# Editing an antibody Fv against a PemK/MazF family toxin

The binder covered a surface made mostly of loops, with a short stretch of helix and two aromatic strand residues alongside. Acidic side chains were scattered among its hydrophobic patches. This surface belongs to a type II toxin-antitoxin system PemK/MazF family toxin from Bacteroidota.

Target sequence: MINQRDIVEVVFDQDFGGNHPAIVISNKLVQEIEGYFVCVMMTSRNHNDEFSFVITDDMVINPMNREHCEARCHLIQFVPTDAIIANNHNNQLKLNSFKDLIRKINDSTFSTEEL

Starting Fv: VH: QVQLQQSGADLVRPGASVKLSCTASGFTIRGQHMHWVKQRPEQGLEWIGRIDVKFGKPKYAPKFQDKATLTADTSSNTAYLQLSSLTSEDTAVYYCGRGFFLKSWGQGTTLTVSS VL: DIVMTQSQKLMSTSVGDRVSITCKASQIINILLAWYQQKPGQSPKPLIYLASKRHTGVPDRFTGSGSGTDFTLTINNVQSDDLADYFCLQLYILPLTFGAGTKLELK

Predicted complex (target, then binder):
Amino acid sequence: MINQRDIVEVVFDQDFGGNHPAIVISNKLVQEIEGYFVCVMMTSRNHNDEFSFVITDDMVINPMNREHCEARCHLIQFVPTDAIIANNHNNQLKLNSFKDLIRKINDSTFSTEEL
Amino acid sequence: QVQLQQSGADLVRPGASVKLSCTASGFTIRGQHMHWVKQRPEQGLEWIGRIDVKFGKPKYAPKFQDKATLTADTSSNTAYLQLSSLTSEDTAVYYCGRGFFLKSWGQGTTLTVSS
Amino acid sequence: DIVMTQSQKLMSTSVGDRVSITCKASQIINILLAWYQQKPGQSPKPLIYLASKRHTGVPDRFTGSGSGTDFTLTINNVQSDDLADYFCLQLYILPLTFGAGTKLELK
């Protein structure tokens, strides 16, 4: 079972190989209906741009103790639930930080161009 | 209980085509990846390909690109492997498999191509 | 394509022994490696995923280890029911590729 705000490791791209960390942003209805979930990709690389959502240890349930960690707010994926590497989902973005993430995603990527 | 029930043994002539089936029970194939694997006694296990059932999108090992066609029918909860232009090299046991990481297997279908 | 090499084709053992079956990848595949057991006339049964995690219902005498290119399936306290073929599978990059297998038999 995958929960919203979980930090998971996912096999995205077997054409090039590897697994990648991501944050689950979709709710359970998406998972129940589709057998898939929506997530944003994470990275240790510091891009320092308008798509960077920096994740500090106080924003997660279990401190990651990393020099840099950010979500790439424009790198959104639709992924089958069974592509998750089962590692117990020990970490999650705290609720208020998750709301900030959703706001950043919307503002950086999905905002309507308005006058 | 998850089960994959494959079609029965088949004897076919060279040059013909065959369509093998794999029917799921205990889960729906919608939202799953369904795999096919070939096994010959001296050649071992060879991955043929998989289909992302939700999108109807198959991916093939290069050596099977022109031999195999993967399809799925969610209404009958069945995955299919079609093999074309059969030769004696196609004589094998064929397994279907379930999940992104190939975590459930059918009982196998023996295909004999008799010259 | 990634080549998965199981250098031991046949291993002889006795009940109660500890056996280690190896699998080597031709390039780094991190931990994206699975182990399967196959008995004569049966389909492969999943044992280990992510190099070291047991599938549900697999006895804890089966352990997987390794990362990168060198992987080991260890069977502690071998039982007669463990006599089978053992295959590794890499799940790192398509096409998915299997090792040629290691047959475990009684002395």

All structures here were modelled, so every effect on binding is a prediction rather than a measurement. Numbering runs sequentially along each chain, without an antibody scheme, and each mutant was built on and compared with the best design so far.

## Light-chain L50I

Light-chain L50I was predicted to be harmless, ranking about level with the start. The CDR-L2 leucine rested against target I85, and isoleucine did the same, as might be expected of a similarly sized hydrophobic side chain. Heavy-chain H33 lost its contact with target P80 at no apparent cost. The edit was not kept.

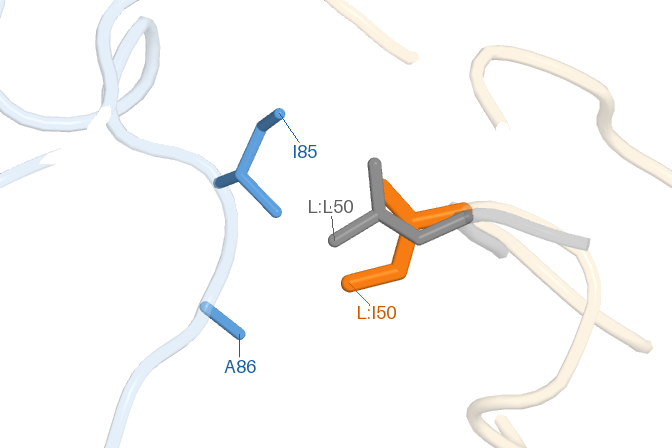
Light-chain L50I beside target I85 and A86, with the old side chain gray, the new one orange and target residues blue. Only one of the repeated predictions is pictured each time, with dashes for its possible hydrogen bonds; the description keeps to bonds found in a majority of the models.

## Heavy-chain F100H and light-chain L91K

The mutant pairing heavy-chain F100H with light-chain L91K ranked far worse and was dropped. In CDR-H3, F100 had lain against target V11, Q14, P80, D82 and A83, with a backbone hydrogen bond to D82. In CDR-L3, the backbone of L91 had bonded to target Q14. The mutant could not be placed reliably on the toxin. Making both hydrophobic positions polar may have disrupted packing, but their effects could not be separated.

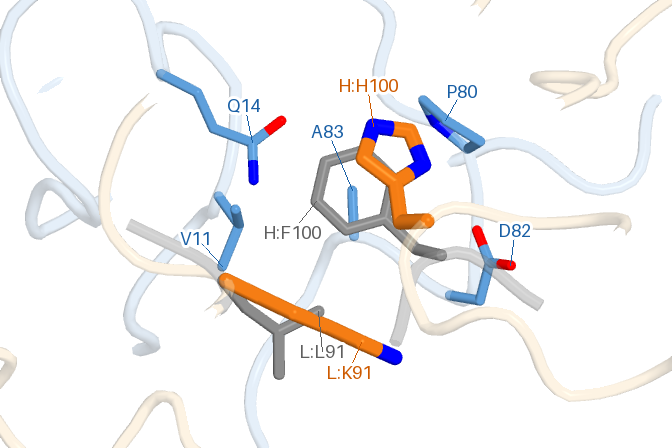
Heavy-chain F100H and light-chain L91K with target V11, Q14, P80, D82 and A83.

## Light-chain K53A

Light-chain K53A left the ranking essentially unchanged. This CDR-L2 lysine had touched target A86, whereas alanine made no consistent contact, suggesting that the interaction contributed little. The starting Fv remained the best design so far.

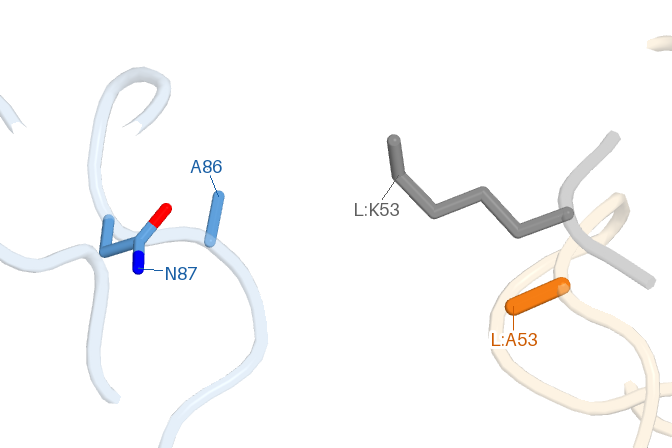
Light-chain K53A near target A86 and N87.

## Heavy-chain D52N and light-chain L32F

Together, heavy-chain D52N and light-chain L32F were predicted to be very harmful. The CDR-H2 aspartate had hydrogen-bonded to target Y36, and the CDR-L1 leucine had leaned on target V11. No dependable model of the new complex emerged. Removing the charge could have weakened the hydrogen bond, or the larger ring could have crowded V11. Neither edit was kept.

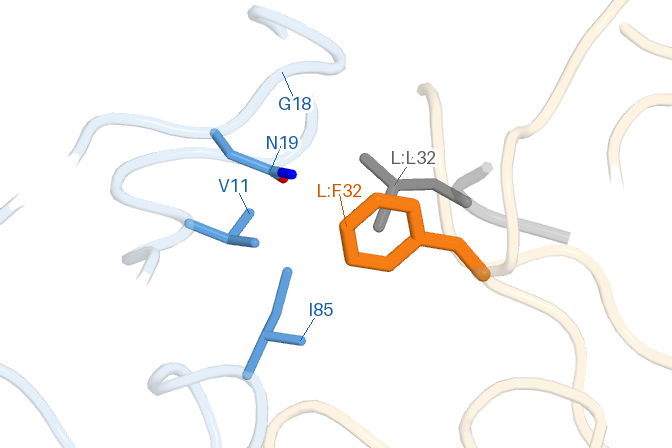
Light-chain L32F among target V11, G18, N19 and I85.

## Light-chain I93H

With light-chain I93H, the design ranked worse, so isoleucine stayed. That CDR-L3 residue had lain along target D15, F16 and G17. The mutant's binding position was uncertain, leaving only the inference that a polar ring suited this loop less well than an aliphatic side chain.

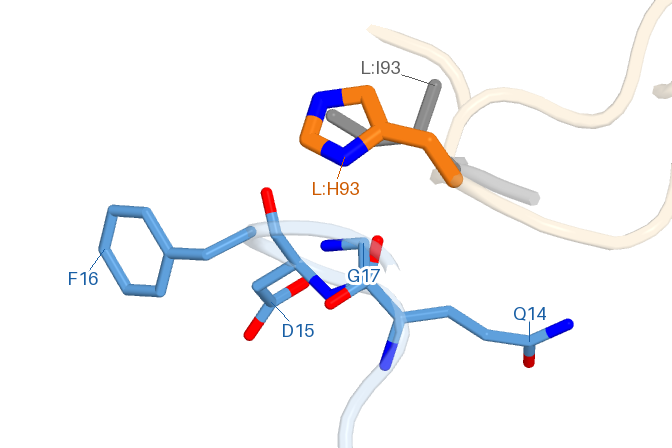
Light-chain I93H beside target Q14, D15, F16 and G17.

## Heavy-chain Q32K and D52E

Heavy-chain Q32K and D52E ranked better as a pair and gave a new best design so far. In CDR-H1, glutamine had only grazed target D82, while lysine formed a salt bridge with it. Glutamate at heavy-chain 52 preserved the negative charge and the hydrogen bond to target Y36, and its longer side chain also packed against that tyrosine. Heavy-chain H33 no longer met target P80. Either new interaction, or both, could explain the gain.

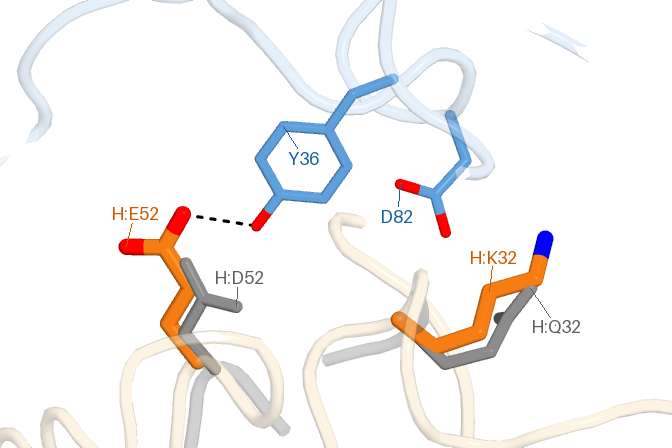
Heavy-chain D52E and Q32K with target Y36 and D82.

## Heavy-chain K54L

Heavy-chain K54L was predicted to be strongly harmful and was discarded. The CDR-H2 lysine had formed a salt bridge with target E34 and a hydrogen bond to its backbone, while lying against E34, Y36 and F78. The mutant gave no trustworthy arrangement to inspect, but a leucine side chain can supply neither polar interaction, which probably mattered.

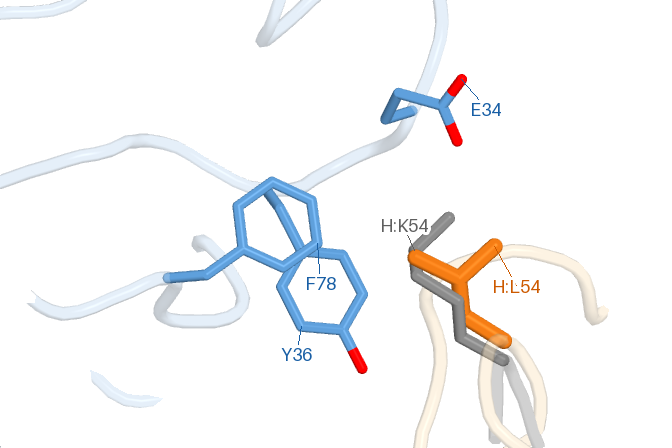
Heavy-chain K54L with target E34, Y36 and F78.

## Light-chain I93L

The light-chain I93L mutant ranked about the same as the best design so far and was not adopted. Isoleucine had contacted target F16 and G17, and leucine retained only F16. Light-chain K53 also lost a hydrogen bond to the backbone of target A86. Set beside the histidine result, this suggested that hydrophobic character mattered more here than exact branching.

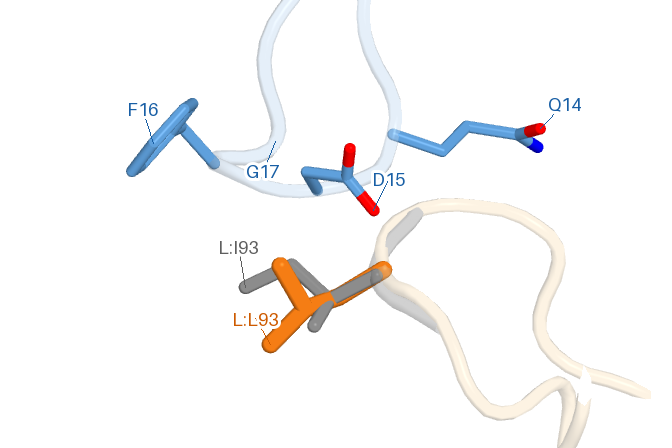
Light-chain I93L beside target Q14, D15, F16 and G17.

## Heavy-chain F55Y

Heavy-chain F55Y ranked far worse and was rejected. The CDR-H2 ring still sat against target Y36 and F78, and tyrosine added a hydrogen bond to target E34. However, heavy-chain K54 lost its packing against E34 and its bond to that residue's backbone, and heavy-chain K32 lost its salt bridge with target D82. The added hydroxyl seemed to gain one bond at the expense of a more useful network.

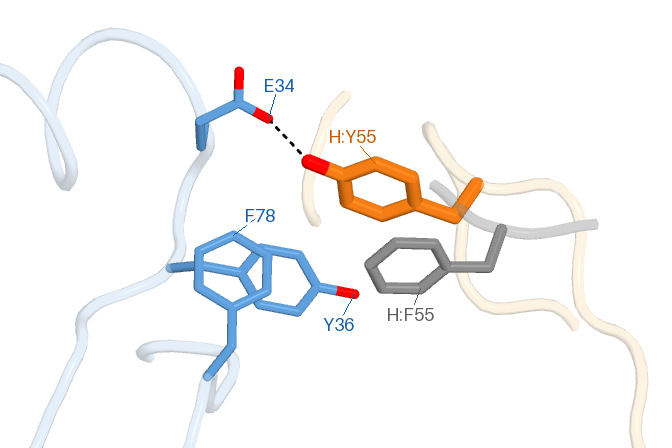
Heavy-chain F55Y with target E34, Y36 and F78.

## Heavy-chain F55Y and G99R

Combining heavy-chain F55Y with G99R was also predicted to be very harmful. Tyrosine again bonded to target E34. In CDR-H3, arginine formed a salt bridge with target D82, which glycine had scarcely reached, and heavy-chain H33 regained target P80. Meanwhile, heavy-chain K32 lost its own bridge to D82, and heavy-chain R30 and K54 lost hydrogen bonds to the target backbone at I33 and E34, respectively. Arginine may simply have traded one salt bridge for another. Neither edit went forward.

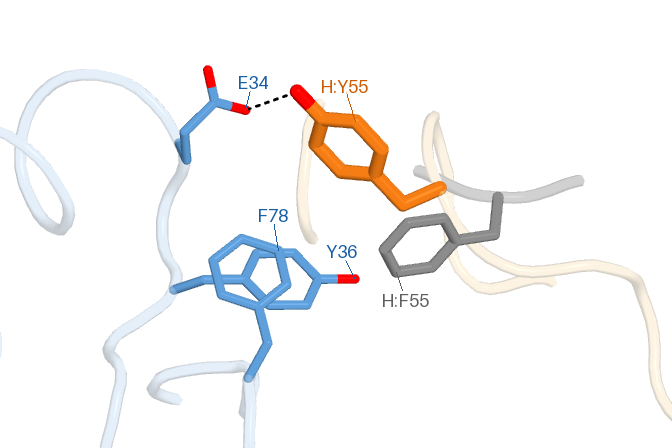
Heavy-chain F55Y in the double mutant, with target E34, Y36 and F78.

## Light-chain L50P

Light-chain L50P was predicted to be helpful and joined the best design so far. Leucine had been touching target I85 and A86, while proline touched only I85. The contacts did not explain the gain, although proline's restricted backbone might have favored a suitable CDR-L2 shape.

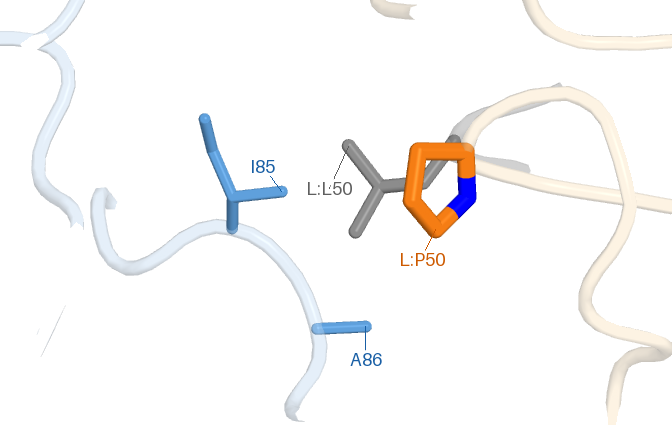
Light-chain L50P beside target I85 and A86.

## Heavy-chain K54L with light-chain P50 in place

On this background, heavy-chain K54L again ranked far worse, and lysine was retained. Leucine kept the contacts with target Y36 and F78 but lost every interaction with target E34. The bridge from heavy-chain K32 to target D82 also disappeared. Hydrophobic packing alone apparently could not replace the lysine's charged tip.

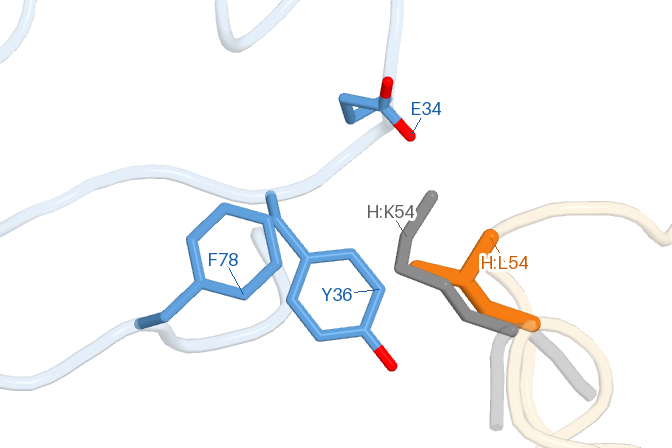
Heavy-chain K54L near target E34, Y36 and F78.

## Heavy-chain F100Q and F101S

The mutant carrying heavy-chain F100Q and F101S ranked worse and was set aside. Both CDR-H3 rings had covered target V11, D82 and A83. Glutamine kept those contacts and bonded to the V11 backbone, but lost target Q14 and the backbone hydrogen bond to D82. Serine made no lasting contact. Heavy-chain H33 gained hydrogen bonds to D82, while heavy-chain K32 went from a salt bridge to simple packing there. The new polar contacts seemed unable to make up for the missing aromatic surface.

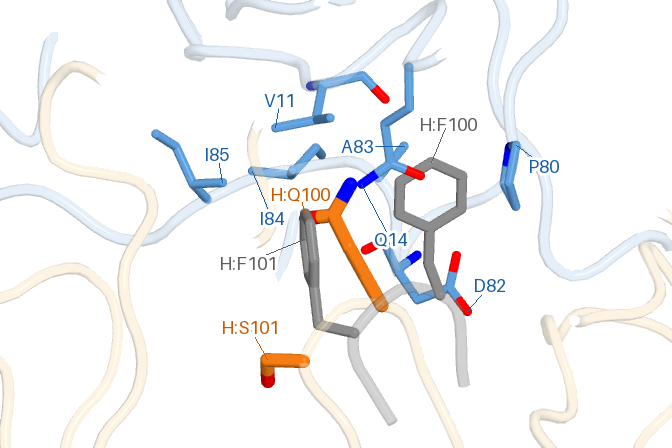
Heavy-chain F100Q and F101S with target V11, Q14, P80 and D82 through I85.

## Heavy-chain F101Y and light-chain Y92F

Heavy-chain F101Y plus light-chain Y92F ranked far worse, so neither was kept. Heavy-chain F101 had contacted target V11, D82 and A83, and Y92 in CDR-L3 had lain over target G17 and G18. The new complex was too uncertain for its contacts to be read. Burying a hydroxyl at the first site could have been costly, as could removing one at the second.

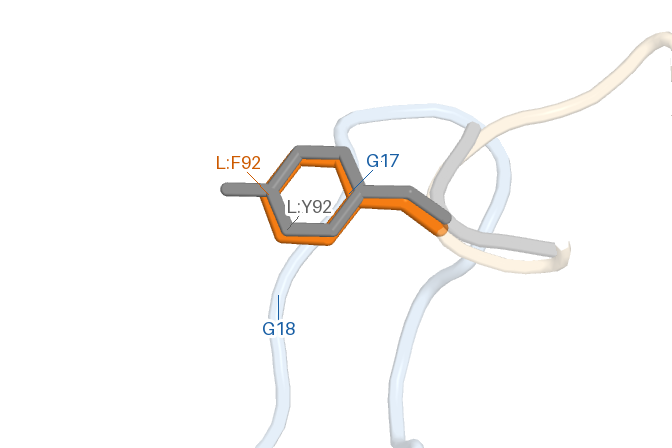
Light-chain Y92F beside target G17 and G18.

## Heavy-chain G31K and light-chain L91Q

Heavy-chain G31K with light-chain L91Q was predicted to be helpful, and both were carried forward. The CDR-H1 glycine had only skimmed target E34, G35, Y36 and P80. Lysine settled against E34 and G35 and hydrogen-bonded to the backbone of target E32, bringing positive charge to an acidic stretch. Light-chain Q91 kept the backbone bond that leucine had made to target Q14. The new contacts came from lysine, but neither edit was tested alone.

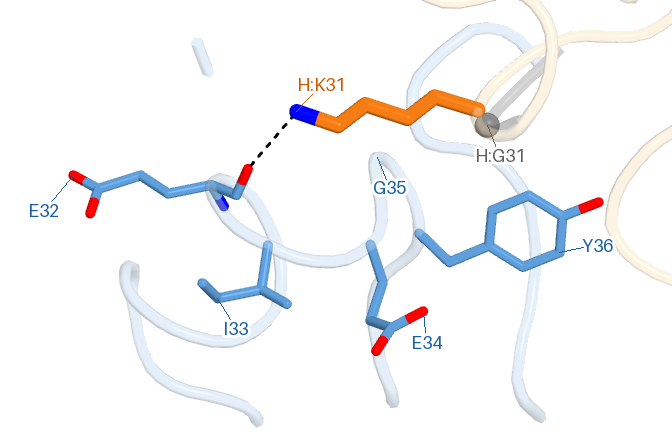
Heavy-chain G31K with target E32, I33, E34, G35 and Y36.

## Heavy-chain F100W and light-chain Q91L

Heavy-chain F100W, combined with the light-chain reversion Q91L, ranked worse and was not kept. Tryptophan retained target V11, D82 and A83 and the backbone bond to D82, but exchanged contact with target Q14 for P80. Light-chain 91 bonded to Q14 through its backbone either way. The larger ring may have fitted less well, or the glutamine may have helped in a way the contacts did not show.

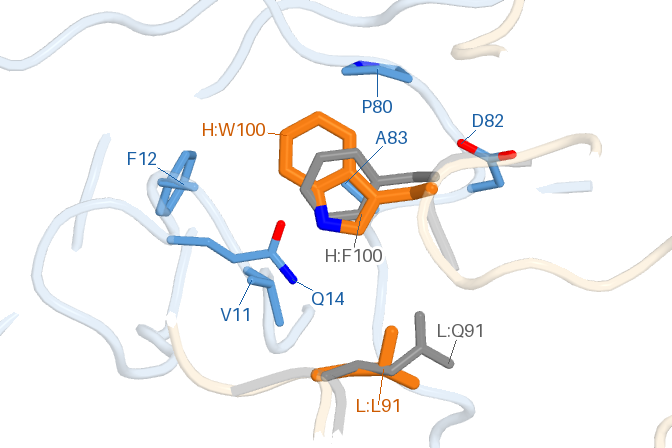
Heavy-chain F100W and light-chain Q91L with target V11, F12, Q14, P80, D82 and A83.

## The final design and what this target favors

The overall best design carried heavy-chain G31K, Q32K and D52E with light-chain L50P and L91Q. It ranked far better than the start, and its interface was modelled with confidence.

Final Fv: VH: QVQLQQSGADLVRPGASVKLSCTASGFTIRKKHMHWVKQRPEQGLEWIGRIEVKFGKPKYAPKFQDKATLTADTSSNTAYLQLSSLTSEDTAVYYCGRGFFLKSWGQGTTLTVSS VL: DIVMTQSQKLMSTSVGDRVSITCKASQIINILLAWYQQKPGQSPKPLIYPASKRHTGVPDRFTGSGSGTDFTLTINNVQSDDLADYFCLQQYILPLTFGAGTKLELK

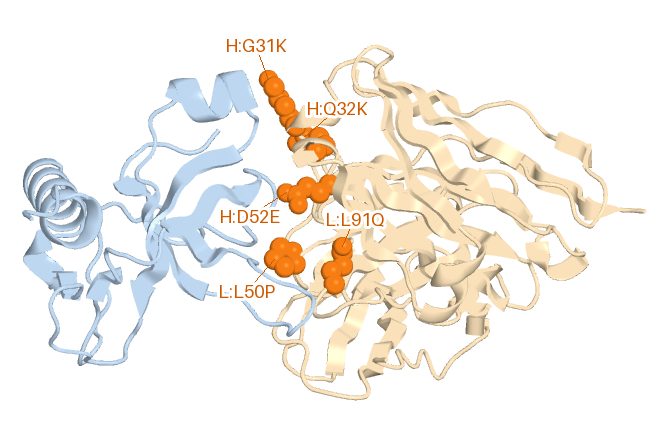
The final complex, with the target pale blue, the binder pale orange and side chains that differ from the start as orange spheres.

The predictions favored positive side chains facing the target's acidic residues: heavy-chain R30, K31 and K54 around E34, heavy-chain K32 at D82, and the untested heavy-chain K59 at D15. Target Y36 and F78 were best served by glutamate at heavy-chain 52 and phenylalanine at 55. Phenylalanines at heavy-chain 100 and 101 were favored over target V11 and A83, although their replacements were only tried in double mutants.

On the light chain, the models preferred proline at 50 against target I85 and an aliphatic residue at 93 against target F16. Light-chain 91 and 94 held target Q14 through backbone hydrogen bonds, while the lysine at light-chain 53 appeared dispensable.

The predictions argued against leucine at heavy-chain 54, tyrosine at heavy-chain 55, histidine at light-chain 93, and smaller polar replacements for the CDR-H3 rings. They favored added polar contacts when the existing network around target E34 and D82 stayed intact.